Mutating an antibody against a CoA-binding domain protein

A site that mixes a tryptophan and aliphatic side chains with acidic and polar groups poses a chemical problem: a binder must cover the greasy surface without stranding charges away from water. Here that site belongs to a CoA-binding domain-containing protein from a Planctomycetota bacterium, and the binder is an antibody Fv. All structures and binding effects are computed, not measured.

Target sequence: MSRGTTVKPRRVAVLGASPDEGKPSHQAVVRYVAAGWTVWPVRPDGAAVAHVPSVRSLADLPEPPDLICVYLNPRRALGELDAIVATGCKILWLNPGADSNADGGATLVAAATARGLRVIEACTLVVLSWGDPWEVANDPSKIATA

Starting antibody: VH: QVQLQQSGPELVRPGASVKMSCKASGYTFTSYYMHWVKQRPGQALEWIGMIRPSNGVTTLNQKFRGKATLNVDKSSNTAYMQLSSLTSEDSAVYYCARALLSFGYWGQGTTLTVSS VL: DIQMTQSPASLSASVGETVTITCRASENIDSTLTWYQQKQGKSPQLLVYNNYKLAEGVPSRFSGSGSGTQFSLKINSLQPEDFGGYFCQHMDTTQLTFGGGTKLEVK

Predicted structure:
């Protein structure tokens, strides 16, 4: 071990990760791993995603994630909001199908914002292809956030 | 205040090369990607490519492979683009643009004229 | 590859009118459509991102909408400063494509 104060990888929980390789939520797990993040797929059935062990709920995360990446429709994501806040994570990333473009998405964004979360509305796969999700999540300019 | 200041207009002969610059200020240069965009008179914007200033890695539009070369100098917060083997088709305004997702900040443009 | 078809190519309107510019994708796309304004002789400026989110400082008379293959930029109650060029842009995991543009001119 080179030192005890080494910078550890950023951590992302992927809520609604799919074992189906054809789903964007599966590819998000693949792409976050390739980008060097610690990745926790979250699935009630506990099935691995892209060979990454999953946790059954946000309550089972081993530590607070730096970012929660959402692939649930707004109703289901809203049902998770208390659990999201309880993780201690401050950044909620809403992909297409979960964001203001989706039915109920504006309500989810408002509720998450009211709970003190910084809400990012962007496609994770596009951001990983062209940029860095951490830089987008922390951009003070509001161009990448609303 | 974010600012991208591009180098001045260039008049060059066919077959030559040209190097233009984009000096960034008002933000952390290595935290954003720099894109380059071509616009011929009266025509649409055309994406050339991008560079990650933190590590110098580039991604080019296939149309510009062999034509454009992108570089950065982190010590001067400057991005560079070199265009080689110039023809009249290369006459255009060239923009640099800072992006994470959207091109929120653009340089003023560098006009390149290729003429015999 | 996804192609972006923007229409109309040219549009004449008077101050105070409401206009709509359309951008159509050759395939379904996600919420990654962006709109830019470009005044003649100037660099583009960001107007709308993520289909409908206004960039900082953009007046509320601008709005973006659409999903799937068809997207629109609407300008309510045109002001003199709104005349100029407008471009859509799509970015996916492999490509970045601009629409052909719309020239909005005063009638």
């Amino acid at each position: 071990m080179s030192r005890g104060t080494t910078v550890k990888p950023r951590r992302v929980a992927v809520l609604g990760a799919s074992p189906d390789e054809g789903k964007p939520s599966h590819q998000a797990v693949v792409r976050y791993v390739a980008a060097g993040w610690t990745v926790w797929p979250v699935r009630p059935d506990g099935a691995a995603v892209a060979h990454v062990p999953s946790v059954r709920s946000l309550a089972d995360l081993p530590e607070p994630p730096d970012l929660i990446c959402v692939y649930l429709n707004p109703r289901r994501a809203l049902g998770e909001l208390d659990a999201i806040v309880a993780t201690g994570c401050k950044i909620l990333w809403l992909n297409p199908g979960a964001d203001s473009n989706a039915d109920g998405g504006a309500t989810l964004v408002a509720a998450a914002t009211a709970r003190g979360l910084r809400v990012i509305e962007a496609c994770t796969l596009v951001v990983l292809s062209w940029g860095d999700p951490w830089e987008v999540a922390n951009d003070p300019s509001k161009i990448a956030t609303a | 205040q974010v600012q991208l200041q591009q180098s001045g207009p260039e008049l060059v002969r066919p077959g030559a090369s040209v190097k233009m610059s984009c000096k960034a200020s008002g933000y952390t240069f290595t935290s954003y990607y720099m894109h380059w965009v071509k616009q011929r008179p009266g025509q649409a914007l055309e994406w050339i490519g991008m560079i990650r200033p933190s590590n110098g890695v580039t991604t080019l539009n296939q149309k510009f492979r062999g034509k454009a070369t992108l570089n950065v100098d982190k010590s001067s917060n400057t991005a560079y683009m070199q265009l080689s083997s110039l023809t009249s088709e290369d006459s255009a305004v060239y923009y640099c643009a800072r992006a994470l997702l959207s091109f929120g900040y653009w340089g003023q443009g560098t006009t390149l004229t290729v003429s015999s | 590859d996804i192609q972006m078809t923007q229409s109309p190519a040219s549009l004449s309107a008077s101050v105070g009118e409401t206009v709509t510019i359309t951008c159509r994708a050759s395939e379904n796309i996600d919420s990654t459509l962006t709109w830019y304004q470009q005044k003649q002789g100037k660099s583009p400026q960001l107007l709308v991102y993520n289909n409908y989110k206004l960039a900082e400082g953009v007046p509320s008379r601008f709005s973006g909408s659409g999903s799937g293959t068809q997207f629109s930029l609407k300008i309510n109650s045109l002001q003199p400063e709104d005349f100029g060029g407008y471009f859509c842009q799509h970015m996916d995991t492999t490509q970045l494509t601009f629409g052909g543009g719309t020239k909005l001119e005063v009638k």

Numbering runs sequentially along each chain rather than by an antibody scheme. Each design is made from the parent, the best design so far.

Problem: If light N50->R and light E56->D were adopted, would the prediction favor keeping them?

Solution: No, predicted binding declines sharply. Light N50 hydrogen-bonds to the backbone of target E121, while light E56 has no stable contact. Arginine may be too long to preserve that bond, but the mutant cannot be placed reliably. The starting antibody remains the parent.

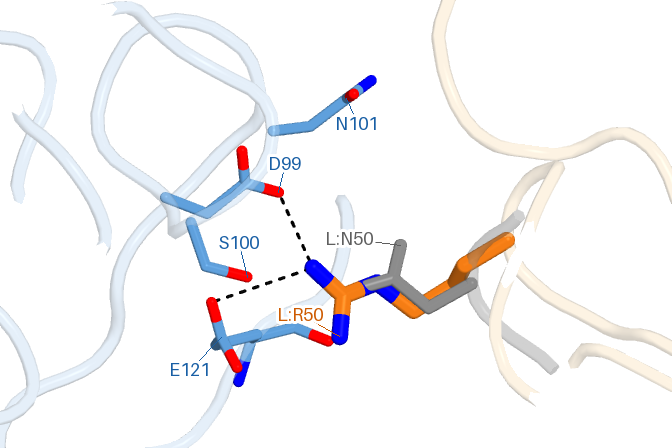
Light N50->R near target D99, S100, N101 and E121, with the old side chain gray, the new one orange and target residues blue. Here and below, any dashes link polar atoms that lie close in one sampled model; some don't hold up in repeat predictions, and the text doesn't count them.

Problem: Are heavy R52->Y and light D92->E likely to strengthen binding?

Solution: No, they are predicted to weaken it greatly, and the binding mode becomes uncertain. Heavy R52 has no steady partner, and light D92 bonds to target W130 through its backbone. Glutamate could do likewise, so the contacts do not explain the loss.

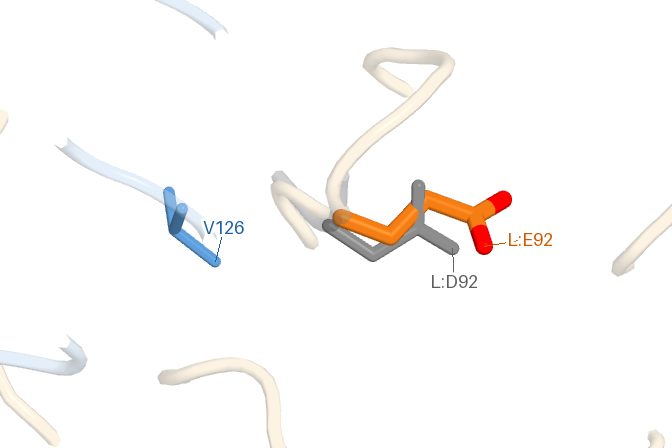
Light D92->E beside target V126.

Problem: Would dropping heavy S31->G with light D92->Y mean missing a better predicted binder?

Solution: No, drop it; computed binding falls steeply, with no dependable structure. Heavy S31 only grazes target E135. A bulky ring at light 92 might disturb the backbone bond to target W130, though glycine could also loosen the heavy loop.

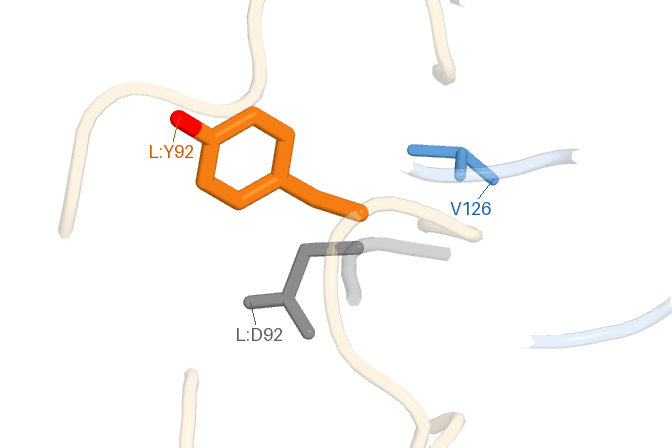
Light D92->Y near target V126, laid onto the parent's pose.

Problem: Is the design with heavy Y32->E and heavy R98->I predicted to bind more tightly or loosely than the parent?

Solution: Far more loosely in the prediction, and its placement is unclear. Heavy Y32 rests against target D139 and hydrogen-bonds to it, while heavy R98 brushes target S141. Both mutations make the antibody more negative, which plausibly suits this acidic neighborhood poorly.

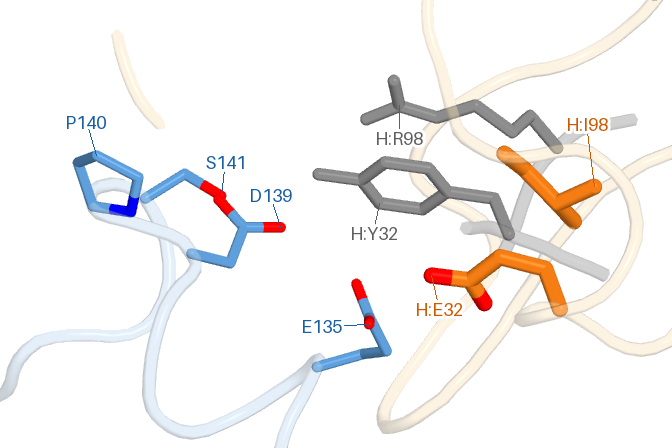
Heavy Y32->E and R98->I with target E135, D139, P140 and S141.

Problem: Would heavy S31->R and light K53->Y be worth keeping?

Solution: No, modelled binding declines greatly, leaving no trustworthy pose. Light K53 forms a salt bridge with target E121 and lies against target A146. Tyrosine cannot supply that charge, a possible cause, although the larger side chain at heavy 31 may contribute.

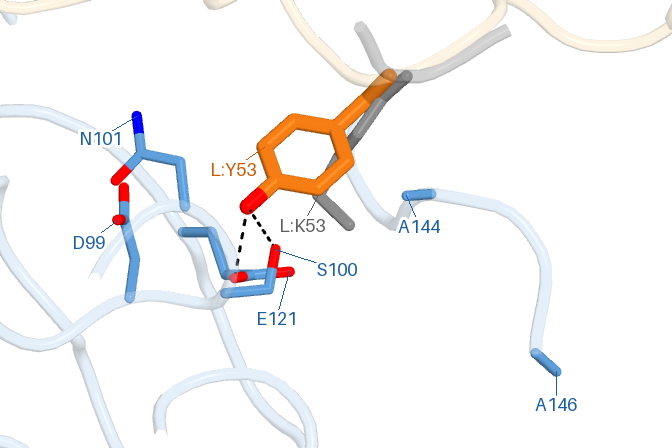
Light K53->Y among target D99, S100, N101, E121, A144 and A146.

Problem: Are heavy Y32->A and heavy Y33->R likely to strengthen binding?

Solution: No, they are predicted to weaken it. Alanine gives up the bond to target D139 and merely skims target E135. Arginine keeps the tyrosine's contact with target W130 and bonds to the backbone of target L128 and S129. Heavy R98 gains a salt bridge to target E135, but heavy L101 and Y105 lose target V127 and I143, respectively. The new polar contacts apparently fail to repay these losses.

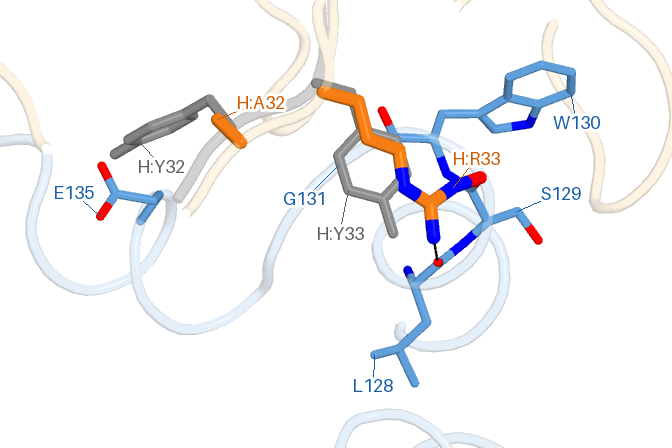
Heavy Y33->R and Y32->A with target L128, S129, W130, G131 and E135, the parent laid onto the new pose.

Problem: Would discarding light Y52->P with light Q95->H mean overlooking a better predicted binder?

Solution: No, expected binding is much weaker, and no clear pose emerges. Light Y52 hydrogen-bonds to target S100 and covers target S100 and N101, whereas light Q95 hardly reaches target W130. Proline removes both ring and hydroxyl and may reshape the loop.

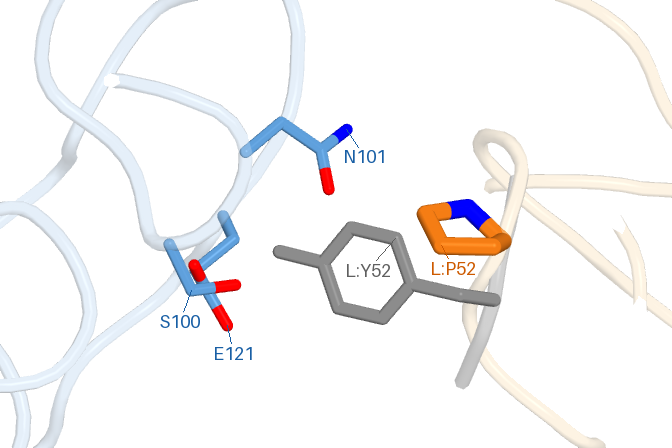
Light Y52->P beside target S100, N101 and E121.

Problem: Do heavy G104->L and light M91->V give a tighter or looser predicted binder?

Solution: A much looser one is predicted, with uncertain geometry. Light M91 nestles against target V126 and W130, which the shorter, branched valine may not reach. Heavy G104 just meets target I143, where leucine might cause crowding.

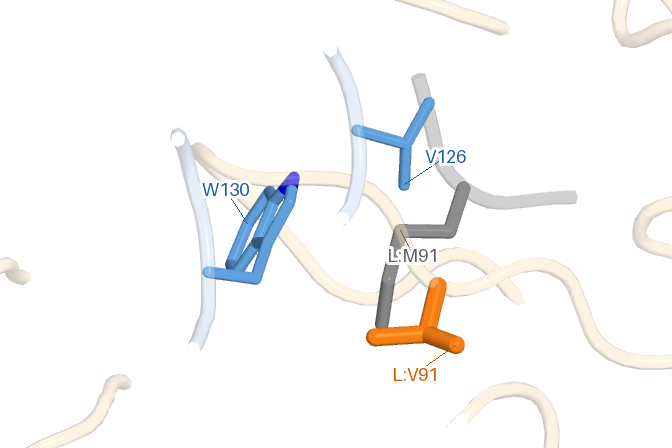
Light M91->V with target V126 and W130, laid onto the parent's pose.

Problem: If light N51->D and light M91->R were adopted, should they stay?

Solution: No, computed binding drops sharply and the pose is unresolved. Arginine would bring charge to the nonpolar contact with target V126 and W130, probably at a cost. Light N51 only grazes target N101, but its share cannot be separated.

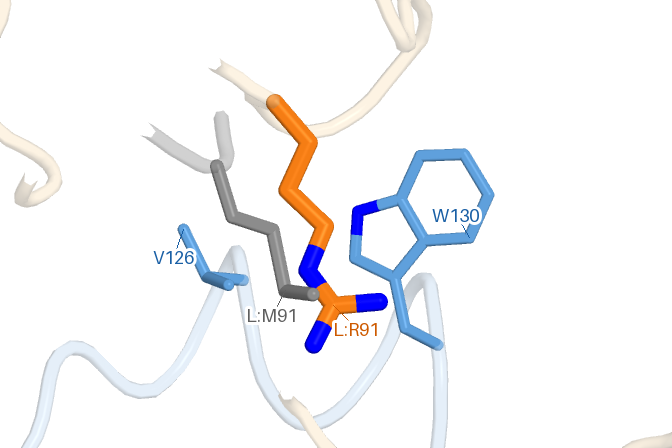
Light M91->R beside target V126 and W130.

Problem: Are heavy L101->S and light D92->W likely to improve binding?

Solution: No, a large loss is predicted, without a reliable structure. Serine is probably too small and polar to replace leucine against target V127. Tryptophan at light 92 might also displace the backbone that bonds to target W130.

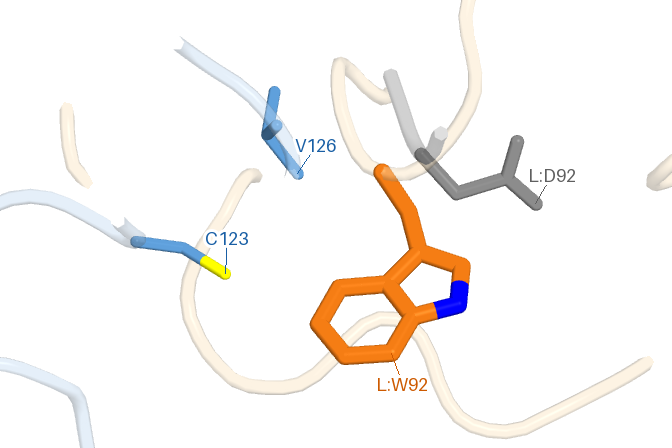
Light D92->W near target C123 and V126, laid onto the parent's pose.

Problem: Would leaving out heavy L100->V with light N51->Y forfeit a predicted gain?

Solution: No, modelled binding is far worse. Heavy L100 sits against target E135, V136 and D139; valine instead meets target A146 in a shifted pose. Light Y51 makes fuller contact with target N101, but heavy Y32 and Y105 trade target D139 and I143 for K142 and T145. The rearranged interface seems to fit less well.

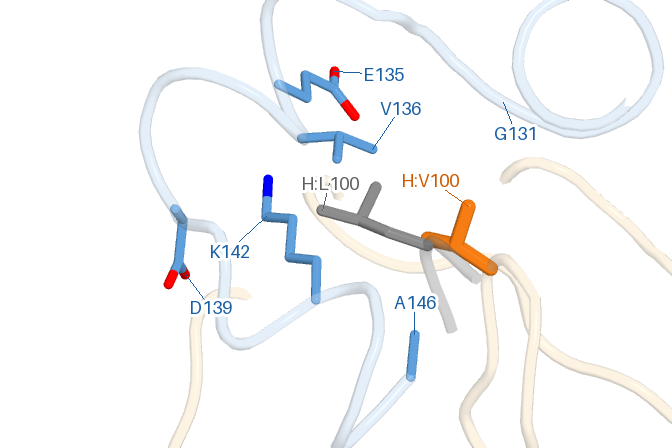
Heavy L100->V with target G131, E135, V136, D139, K142 and A146.

Problem: Is binding expected to be tighter or looser with light Y49->V and light L96->Q?

Solution: It is expected to be much looser, with no settled pose. Light L96 presses against target W130, a role that polar glutamine may fill poorly. Framework residue light Y49 skims target K142, I143, T145 and A146, so losing its ring could matter too.

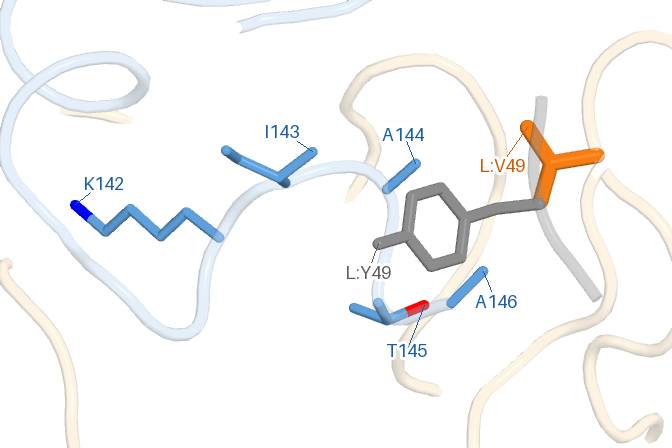
Light Y49->V near target residues K142 through A146.

Problem: Would light T93->W and light T94->P be worth adopting?

Solution: No, predicted binding declines severely, and the new contacts are uncertain. Light T93 fits against target L125 and V126, its backbone bonding to target S129, while light T94 brushes target W130. A large ring followed by a rigid proline could distort this arrangement.

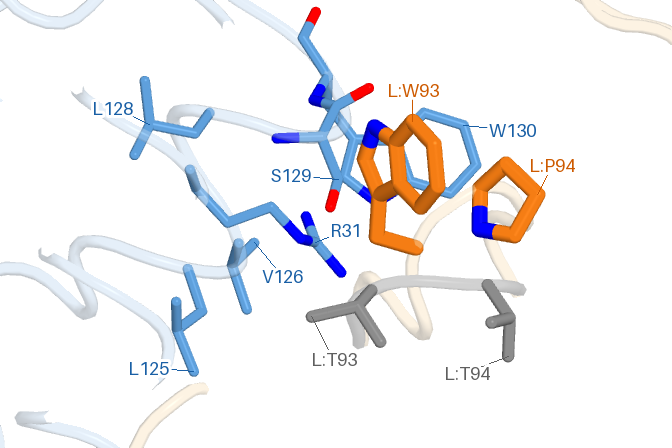
Light T93->W and T94->P with target R31, L125, V126, L128, S129 and W130, laid onto the parent's pose.

Problem: Are heavy A99->G and light D30->P likely to strengthen binding?

Solution: Yes, predicted binding improves, and this design becomes the parent. Light D30 only grazes target P96 and C123, whereas proline settles against target C123 and V126. Heavy 99, previously without a steady contact, now brushes target K142, I143 and T145. The pose shifts: heavy Y32 leaves target D139 for K142 and T145, the heavy S31 backbone bonds to target K142, and heavy Y33 releases target W130. Glycine's flexibility may permit this rearrangement, but neither mutation is tested alone.

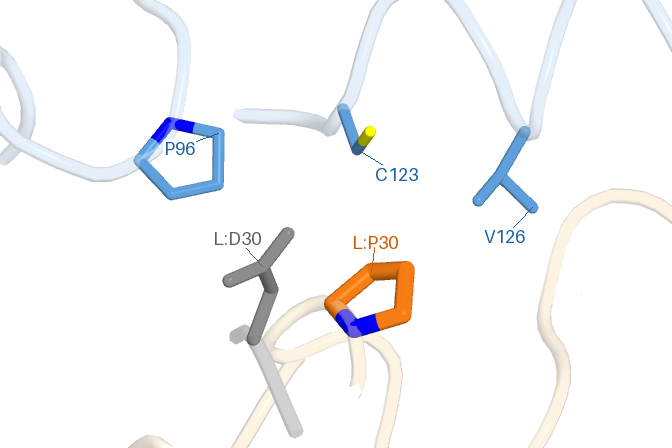
Light D30->P with target P96, C123 and V126.

Problem: Would dropping light P30->D with light T94->K mean missing a better predicted binder?

Solution: Yes, keep it; computed binding improves on the new parent. The restored aspartate lies against target P24 and L125 instead of proline's partners, C123 and V126. Lysine, like threonine, only skims target W130. Heavy G104 loses a backbone bond to target A144, and light T32 loses contact with target V126. These contacts do not explain the gain, though proline at light 30 is evidently dispensable.

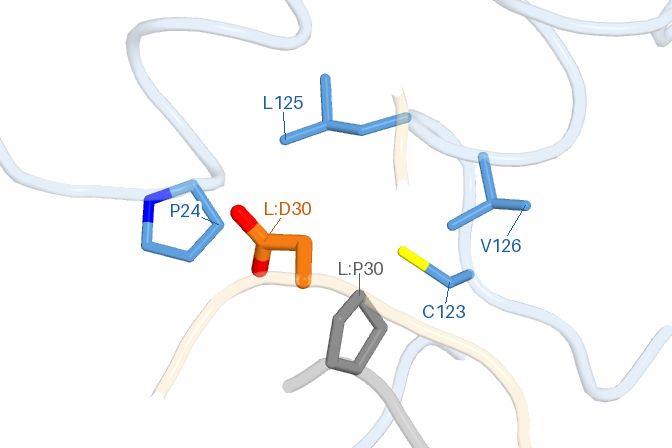
Light P30->D with target P24, C123, L125 and V126.

This last design is the best overall, with far better predicted binding than the start. It differs only by heavy A99->G and light T94->K.

Final antibody: VH: QVQLQQSGPELVRPGASVKMSCKASGYTFTSYYMHWVKQRPGQALEWIGMIRPSNGVTTLNQKFRGKATLNVDKSSNTAYMQLSSLTSEDSAVYYCARGLLSFGYWGQGTTLTVSS VL: DIQMTQSPASLSASVGETVTITCRASENIDSTLTWYQQKQGKSPQLLVYNNYKLAEGVPSRFSGSGSGTQFSLKINSLQPEDFGGYFCQHMDTKQLTFGGGTKLEVK

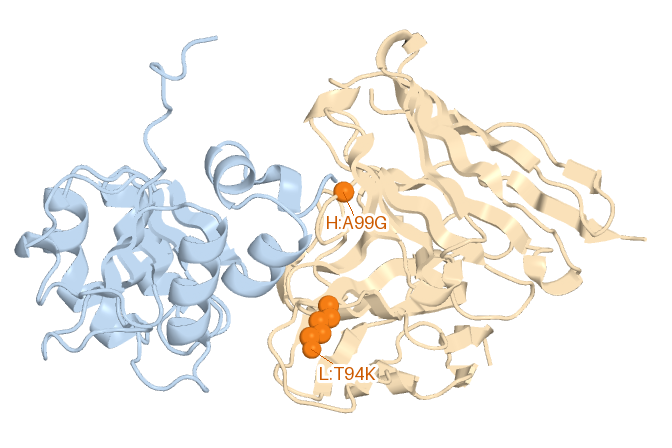
The final complex, with the target pale blue, the antibody pale orange and side chains that differ from the start as orange spheres.

The predictions favor a nonpolar cradle for target W130, formed by heavy W47, M50 and L100 and light M91 and L96, with heavy L101 against target V126 and I143. They also favor backbone bonds from heavy L100, L101 and S102 to target K142 and I143, and from light D92 and T93 to target W130 and S129. Around target E121, they favor a small amide at light 50, tyrosine at light 52 and a positive charge at light 53, while heavy R52 pairs with target E135. Glycine at heavy 99 and lysine at light 94 accompany the gains, with their individual effects unresolved.

Because mutations come in pairs, the cautions are tentative. The predictions disfavor shortening the hydrophobic contacts or making them polar, enlarging light 92 or 93, replacing heavy Y32 with a small or acidic residue, and disturbing the polar partners of target E121.